# A minibinder against a heavy-metal-associated domain

The binder covers a surface formed by two helices and their adjoining loops on a heavy-metal-associated domain-containing protein from an Acidimicrobiia bacterium. At one side lies a pair of cysteines, in the middle a histidine, and at the other side a pair of glutamates.

Target sequence: MEATKTDGSDAARDNSELWFDVSGMTCGSCAAHIEKVLSEQAGVAEVAVDLAANRARVKLDTPGPVDRLTEAVEEIGYGLTPV

Starting binder, 94 residues: SRLRRRLRAIDRRRRAMVRRSSRYIRRHPRNARAARAERERNRADVIANFALIDALRERYRGDPEAQALIRRVQEEWERDYRRVNRLILRIIRQ

Modelled complex:
């Protein structure tokens, strides 16, 4: 599954999927907090956080910079690194 | 109740974290190393308290009133932790 975004595509619903390694996530409430914060970001349609795999999948319905996602997760004390 | 007592303890730890971090930020407004240390202390606090919340959520599975109380306490922790951590990150990133 790969997410591809081009600014000139005008494909507001291209359904890009992004995968991330998550660092510092050790409990269910931590995973839920990360999921909530990612879901709040503009253009995010779906989020799935896997505690056991230390991974997150983010599905976008609007183009957006990955930096915003990583910054939001860092604000709550975890790391988010694109796969 | 036992639930309310446990939730009040978690709430007290949240307020203590906020007060401690606020004092720390004021004392070290430009010290990135000190800010990183406070961030790690706060991360340990949130992990410990969220583990307690997880245990309560499981213990009171099937009790909607208990779940609502637990959720409110967790949301307050999430809000305050994020607010404090944003201030700390500004010091780290300058």
């Amino acid at each position: 599954m790969e997410a591809t975004k081009t600014d000139g595509s005008d494909a507001a619903r291209d359904n890009s999927e992004l995968w991330f390694d998550v660092s510092g996530m050790t409990c269910g409430s931590c995973a839920a907090h990360i999921e909530k914060v990612l879901s709040e970001q503009a253009g995010v349609a779906e989020v799935a956080v896997d505690l056991a795999a230390n991974r997150a999948r983010v599905k976008l319905d609007t183009p957006g910079p990955v930096d915003r996602l990583t910054e939001a997760v860092e604000e709550i004390g975890y790391g988010l690194t694109p796969v | 109740s036992r639930l309310r007592r446990r939730l009040r303890a978690i709430d007290r730890r949240r307020r203590a974290m906020v007060r401690r971090s606020s004092r720390y930020i004021r004392r070290h407004p430009r010290n990135a190393r000190a800010a990183r240390a406070e961030r790690e202390r706060n991360r340990a606090d949130v992990i410990a308290n969220f583990a307690l919340i997880d245990a309560l959520r499981e213990r009171y599975r099937g009790d909607p009133e208990a779940q609502a109380l637990i959720r409110r306490v967790q949301e307050e922790w999430e809000r305050d932790y994020r607010r404090v951590n944003r201030l700390i990150l500004r010091i780290i990133r300058q």

The binder's second and third helices face this surface. All structures and binding effects described here are computed, and none are measured. Each step tests one mutation in the baseline, the best design so far.

## Across the binder's two contact helices

R71D probably makes no difference to predicted binding, and the baseline stays. Neither arginine nor aspartate at this third-helix position holds a steady contact with the target, which may be why reversing the charge matters so little.

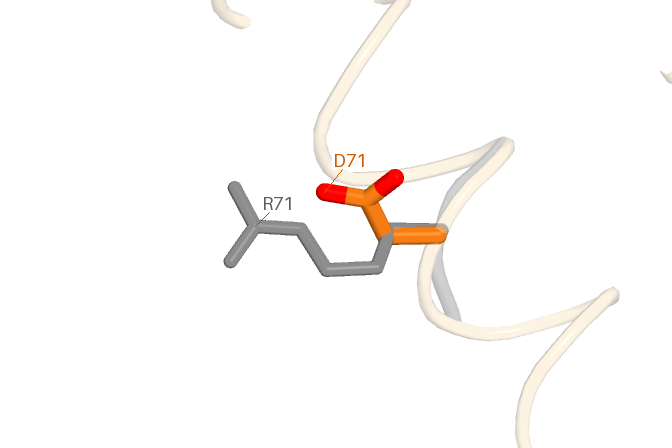
R71D, with the old side chain gray and the new one orange; target residues, blue in these close-ups, are too distant to appear here. Here and below, any dashes link polar atoms that lie close in one sampled model; the text counts only contacts that most of the models share.

Computationally, the binder carrying E78F binds far more favorably than the baseline and replaces it. The glutamate, on the third helix, rests against target H33 and forms a salt bridge with K36. Phenylalanine gives up that bridge, lies across target S29, A32 and H33, and hydrogen-bonds to H33 through a backbone contact. Binder F50 also reaches target C27, while binder R39 and Y81 lose hydrogen bonds to the target's backbone. Covering this patch with a nonpolar ring seems worth more than an exposed charge pair.

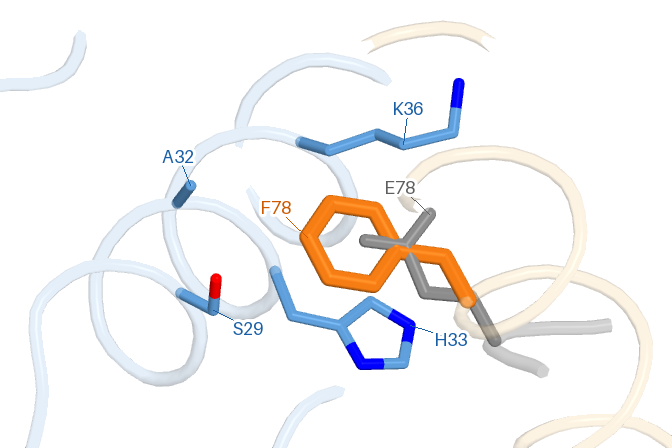
E78F beside target S29, A32, H33 and K36.

In silico, the R39Y variant's affinity is on par with the baseline, so it is set aside. This second-helix arginine has no steady contact at present, whereas tyrosine hydrogen-bonds to the backbone of target E74. Binder R43 gains contact with target G77 and binder Y81 regains its bond to I76, but binder F78 slips off target S29. The gains and the loss may offset each other.

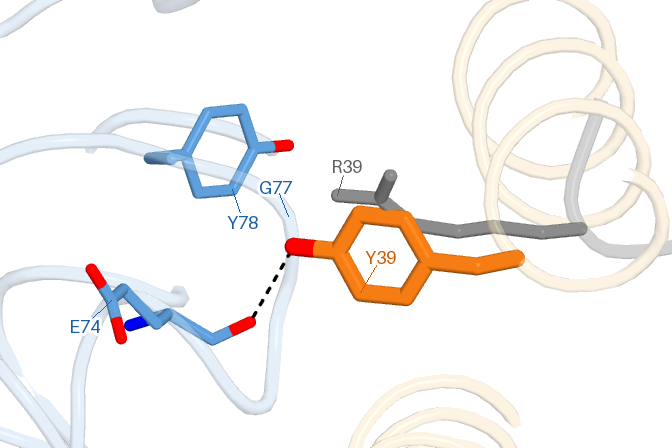
R39Y beside target E74, G77 and Y78.

## Around target S29 and H33

The Q74D variant is predicted to be a weaker binder than the baseline and is dropped. Glutamine on the binder's third helix hydrogen-bonds to target S29, while the shorter aspartate bonds to H33 instead. Binder F78 loses its contacts with target S29 and A32 and its bond to H33. Binder R39, F50 and R57 gain contacts, but these apparently do not make up for disturbing the ring.

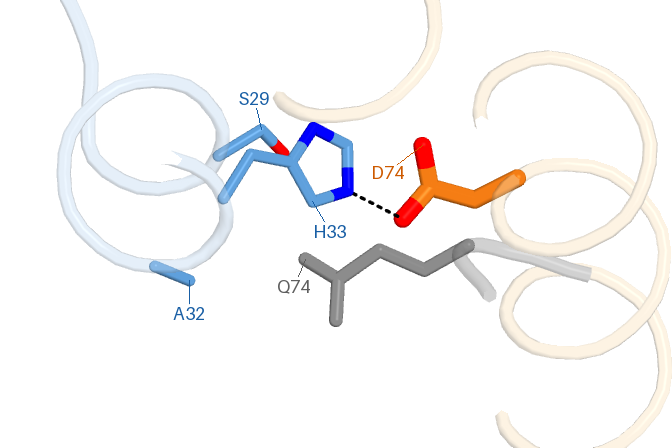
Q74D beside target S29, A32 and H33.

For F50A, the computed verdict is strongly destabilizing for binding, and phenylalanine stays. From the second helix, its ring covers target C27, S29 and C30. With alanine, the binder cannot be placed reliably, so there are no new contacts to inspect. A methyl group presumably leaves too much of the cysteine patch uncovered.

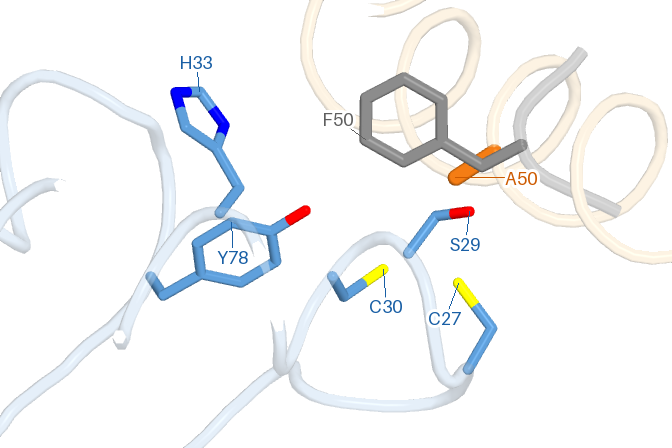
F50A beside target C27, S29, C30, H33 and Y78.

F78H is expected to impair binding severely and is not kept. The third-helix phenylalanine spans target S29, A32 and H33, whereas the histidine variant has no dependable bound structure. Histidine is also aromatic, but it is smaller and more polar, which suggests that a ring alone is insufficient.

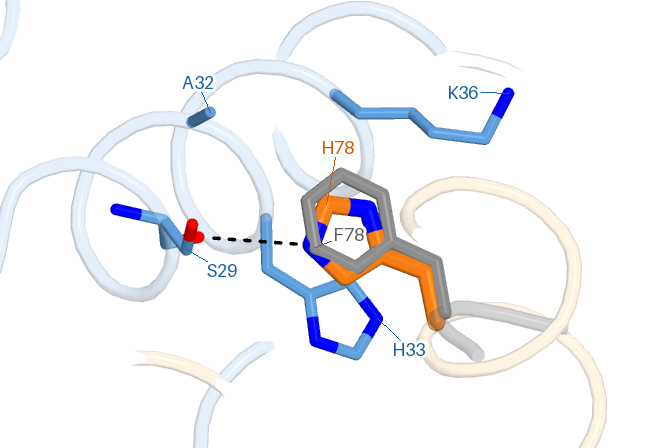
F78H beside target S29, A32, H33 and K36.

Computationally, the binder carrying D54V binds far less favorably than the baseline, which stands. The second-helix aspartate sits against target G28 and hydrogen-bonds to the backbone of G28 and S29, as well as to the S29 side chain. These residues begin a helix, where free backbone NH groups welcome a carboxylate. Valine cannot accept such bonds, a plausible reason why its binding position is uncertain.

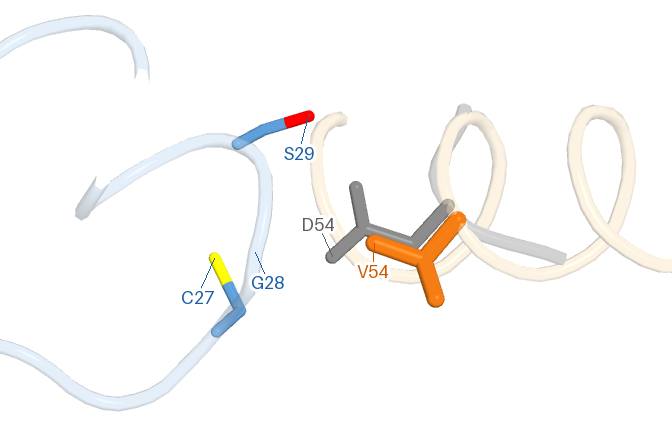
D54V, overlaid on the earlier design's pose, beside target C27, G28 and S29.

In silico, the Q74H variant's affinity falls far below the baseline, so glutamine remains on the third helix. No trustworthy complex emerges to show what replaces its hydrogen bond to target S29. Histidine can form hydrogen bonds too, but its rigid ring may not reproduce the reach and angle of a flexible amide.

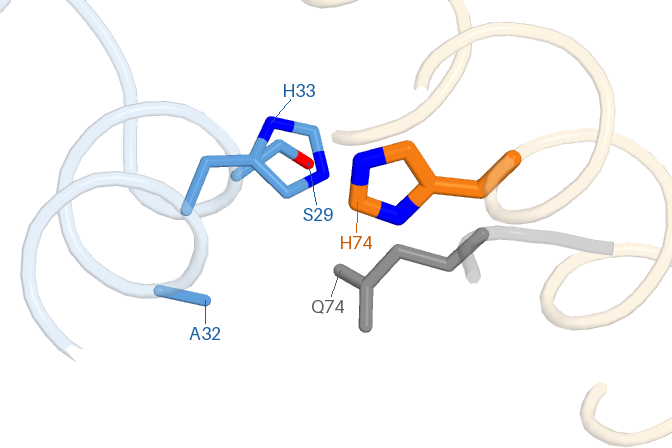
Q74H beside target S29, A32 and H33.

The F78T variant is expected to be a much weaker binder than the baseline and is discarded. Its placement on the target is unresolved. Small, branched threonine is unlikely to stretch across target S29, A32 and H33 as phenylalanine does. Taken with the glutamate and histidine results, this points to a need for broad nonpolar surface.

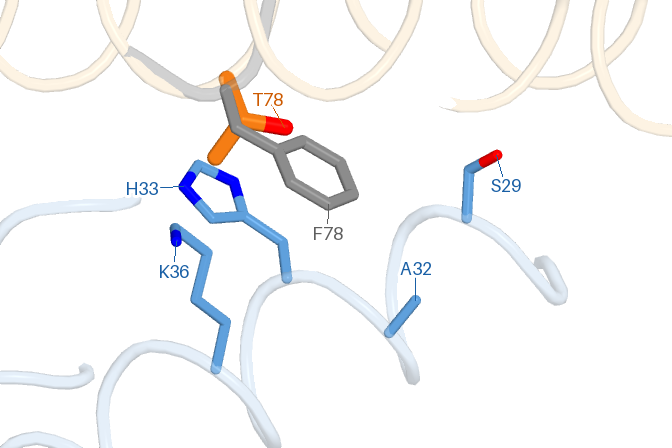
F78T, overlaid on the earlier design's pose, beside target S29, A32, H33 and K36.

For F50W, the prediction is a large destabilization of binding, leaving the baseline unchanged. Tryptophan offers more surface than the phenylalanine covering target C27, S29 and C30, yet gives no credible binding arrangement. Since alanine also fares badly, the site may demand a close fit, with little room for a double ring.

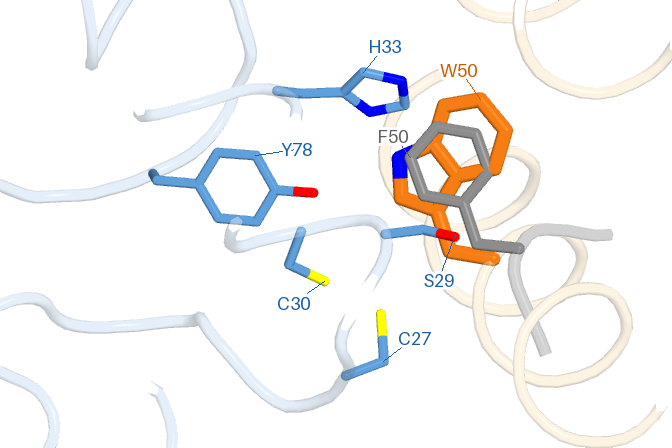
F50W beside target C27, S29, C30, H33 and Y78.

## The glutamate edge and the cysteine patch

N85S is predicted to improve binding and joins E78F in the baseline. Asparagine on the third helix hydrogen-bonds to the backbone of target E75, while serine only grazes that residue. Meanwhile, binder Y81 recovers its hydrogen bond to the backbone of target I76. The smaller side chain may let its neighbor settle better, though the contacts do not establish this.

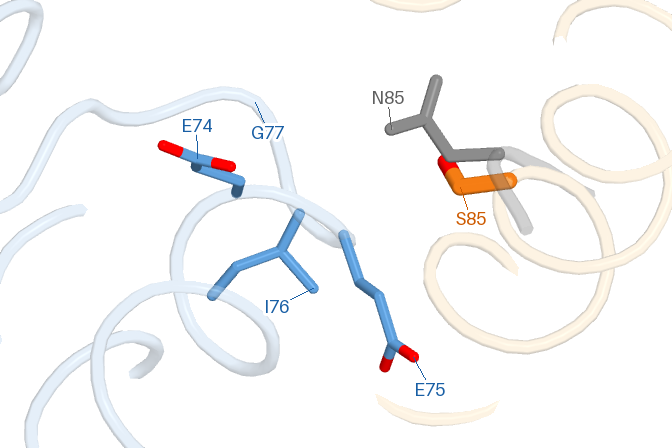
N85S beside target E74, E75, I76 and G77.

Computationally, the binder carrying A51E binds more favorably than the baseline, and the mutation is carried forward. Alanine on the second helix makes no lasting contact, and glutamate merely brushes target C27. So small a change in contacts does not explain the gain.

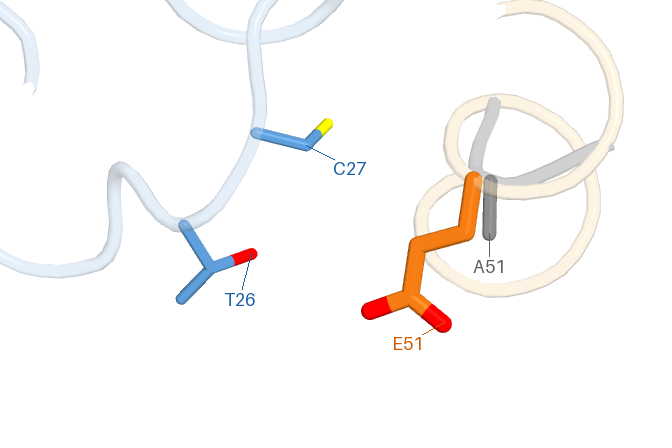
A51E beside target T26 and C27.

In silico, the R86E variant's affinity drops steeply relative to the baseline, so arginine is retained. From the third helix, it lies against target E75 and forms a salt bridge with it. Glutamate puts a negative charge next to that same carboxylate, and binder R82 loses its own bridge to E75. Turning attraction into repulsion is the likely cause.

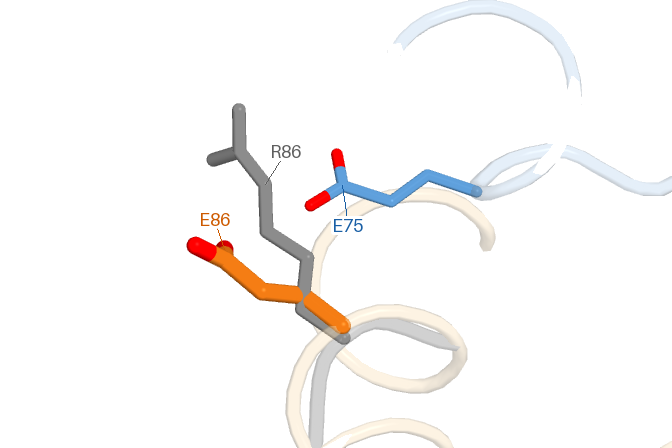
R86E beside target E75.

The F50H variant is modelled as a far weaker binder than the baseline and is not adopted. Histidine touches the same target residues as phenylalanine, C27, S29 and C30, although binder F78 loses its bond to target H33. The contacts explain little of so large a drop. Alongside alanine and tryptophan, histidine suggests that both size and nonpolar character matter here.

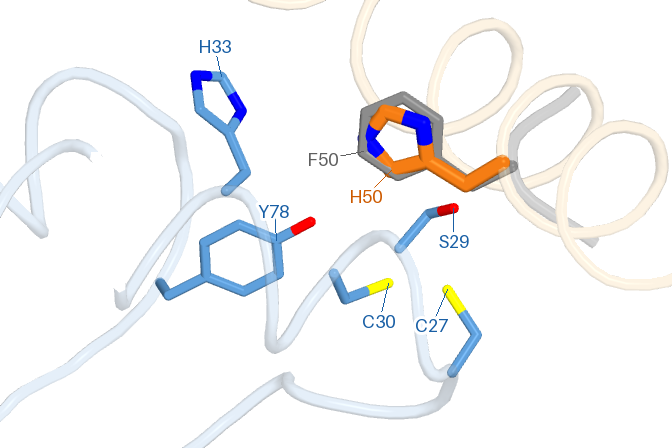
F50H beside target C27, S29, C30, H33 and Y78.

For R39E, the computed effect on binding is heavily destabilizing, and the baseline holds. By now the second-helix arginine again hydrogen-bonds to the backbone of target E74. The glutamate variant cannot be positioned with confidence. Because neutral tyrosine is tolerated in the earlier step, the trouble may be a negative charge near target E74 and E75, with no hydrogen to donate to the backbone.

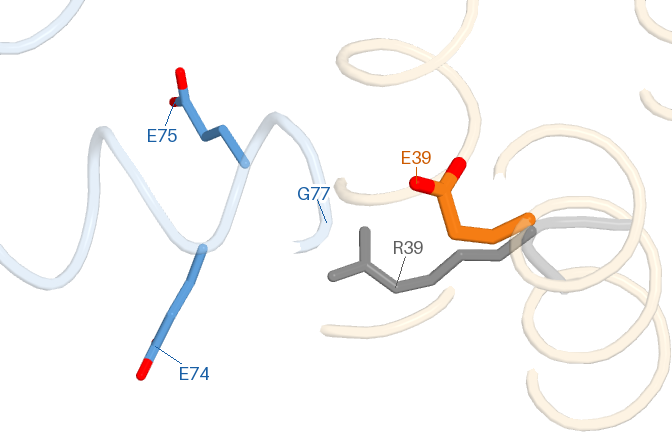
R39E, overlaid on the earlier design's pose, beside target E74, E75 and G77.

## Along the target helix that begins at G28

D54L is predicted to weaken binding greatly, so aspartate stays on the second helix. Its contacts and hydrogen bonds with target G28 and S29 give way to a complex too uncertain to interpret. Leucine resembles aspartate in branching but, like valine, offers no hydrogen-bond acceptor. Both results suggest that this helix tip needs a polar partner.

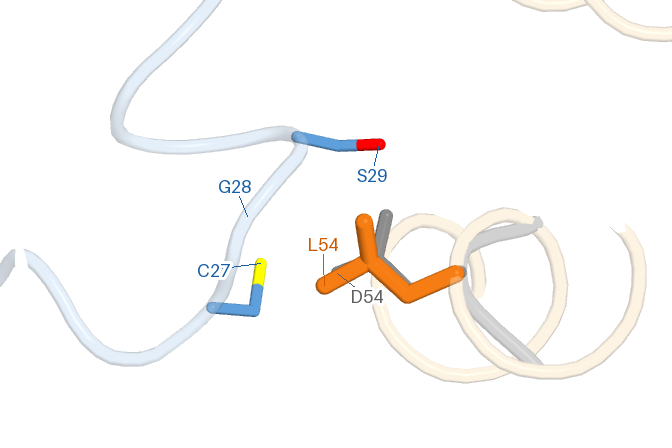
D54L, overlaid on the earlier design's pose, beside target C27, G28 and S29.

Computationally, the binder carrying R82T binds more favorably than the baseline and takes its place. The third-helix arginine touches target V37 and I76 and forms salt bridges with E40 and E75. Threonine keeps only the I76 contact and adds a hydrogen bond to target H33. Binder F50 now touches H33 too, and binder S85 bonds to the backbone of target E75. A compact side chain may allow a closer fit that outweighs the lost bridges.

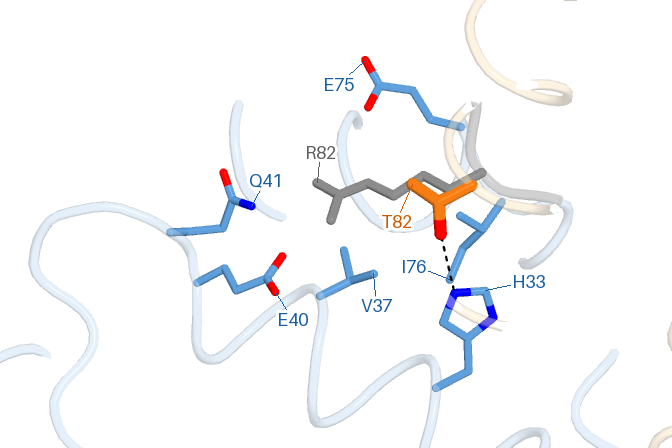
R82T beside target H33, V37, E40, Q41, E75 and I76.

In silico, the Q74Y variant's affinity declines sharply from the baseline, and it is left behind. Tyrosine on the third helix leans against target S29 without glutamine's hydrogen bond. Binder E51 and R57 gain contacts with target C27 and S29, respectively, but binder R43 loses target G24 and Y78, and binder F50 loses C27. The bulky ring may shift the binder. As with aspartate and histidine, the substitute seems unable to match glutamine's fit to S29.

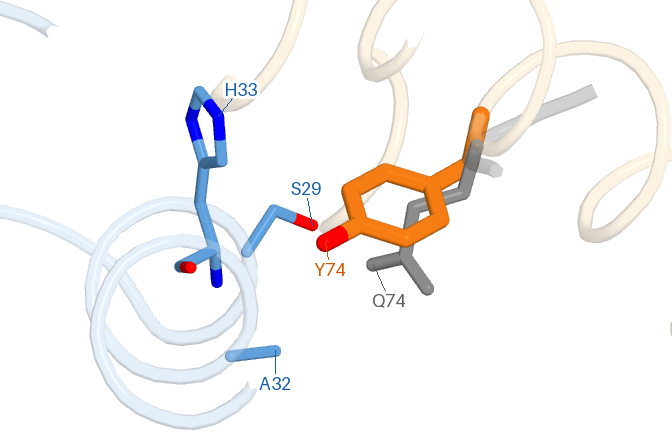
Q74Y beside target S29, A32 and H33.

## The whole interface

The best design carries A51E, E78F, R82T and N85S. It is predicted to bind far better than the starting binder, and its interface is modelled with confidence.

Final sequence: SRLRRRLRAIDRRRRAMVRRSSRYIRRHPRNARAARAERERNRADVIANFELIDALRERYRGDPEAQALIRRVQEEWFRDYTRVSRLILRIIRQ

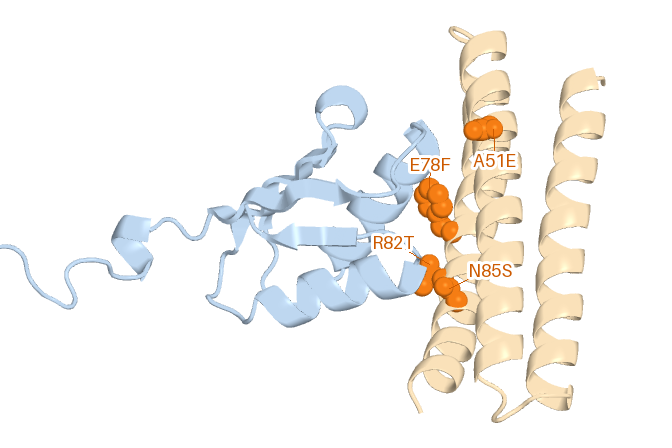
The final complex, with the target pale blue, the binder pale orange and the side chains that differ from the start shown as orange spheres.

The predictions favor two phenylalanines at the center of the interface. In the final model, binder F50 covers target C27, S29, C30 and H33, and binder F78 covers A32, H33 and K36. Smaller or more polar replacements fare poorly at both positions, as does the larger tryptophan at 50.

At the tip of that target helix, they favor precise hydrogen bonding: binder D54 for target G28 and S29, and binder Q74 for S29. Nonpolar side chains at 54 are best avoided, along with aspartate, histidine or tyrosine at 74.

Toward target E74, E75 and I76, they favor arginine at binder position 86, arginine or tyrosine at 39, and small hydroxyl-bearing side chains at 82 and 85. Binder R43, Y81, L89 and R93 also contact the target but are untested. Glutamate is favored at binder position 51, for unclear reasons, but should be kept out of 39 and 86, where it would face the target's acidic edge.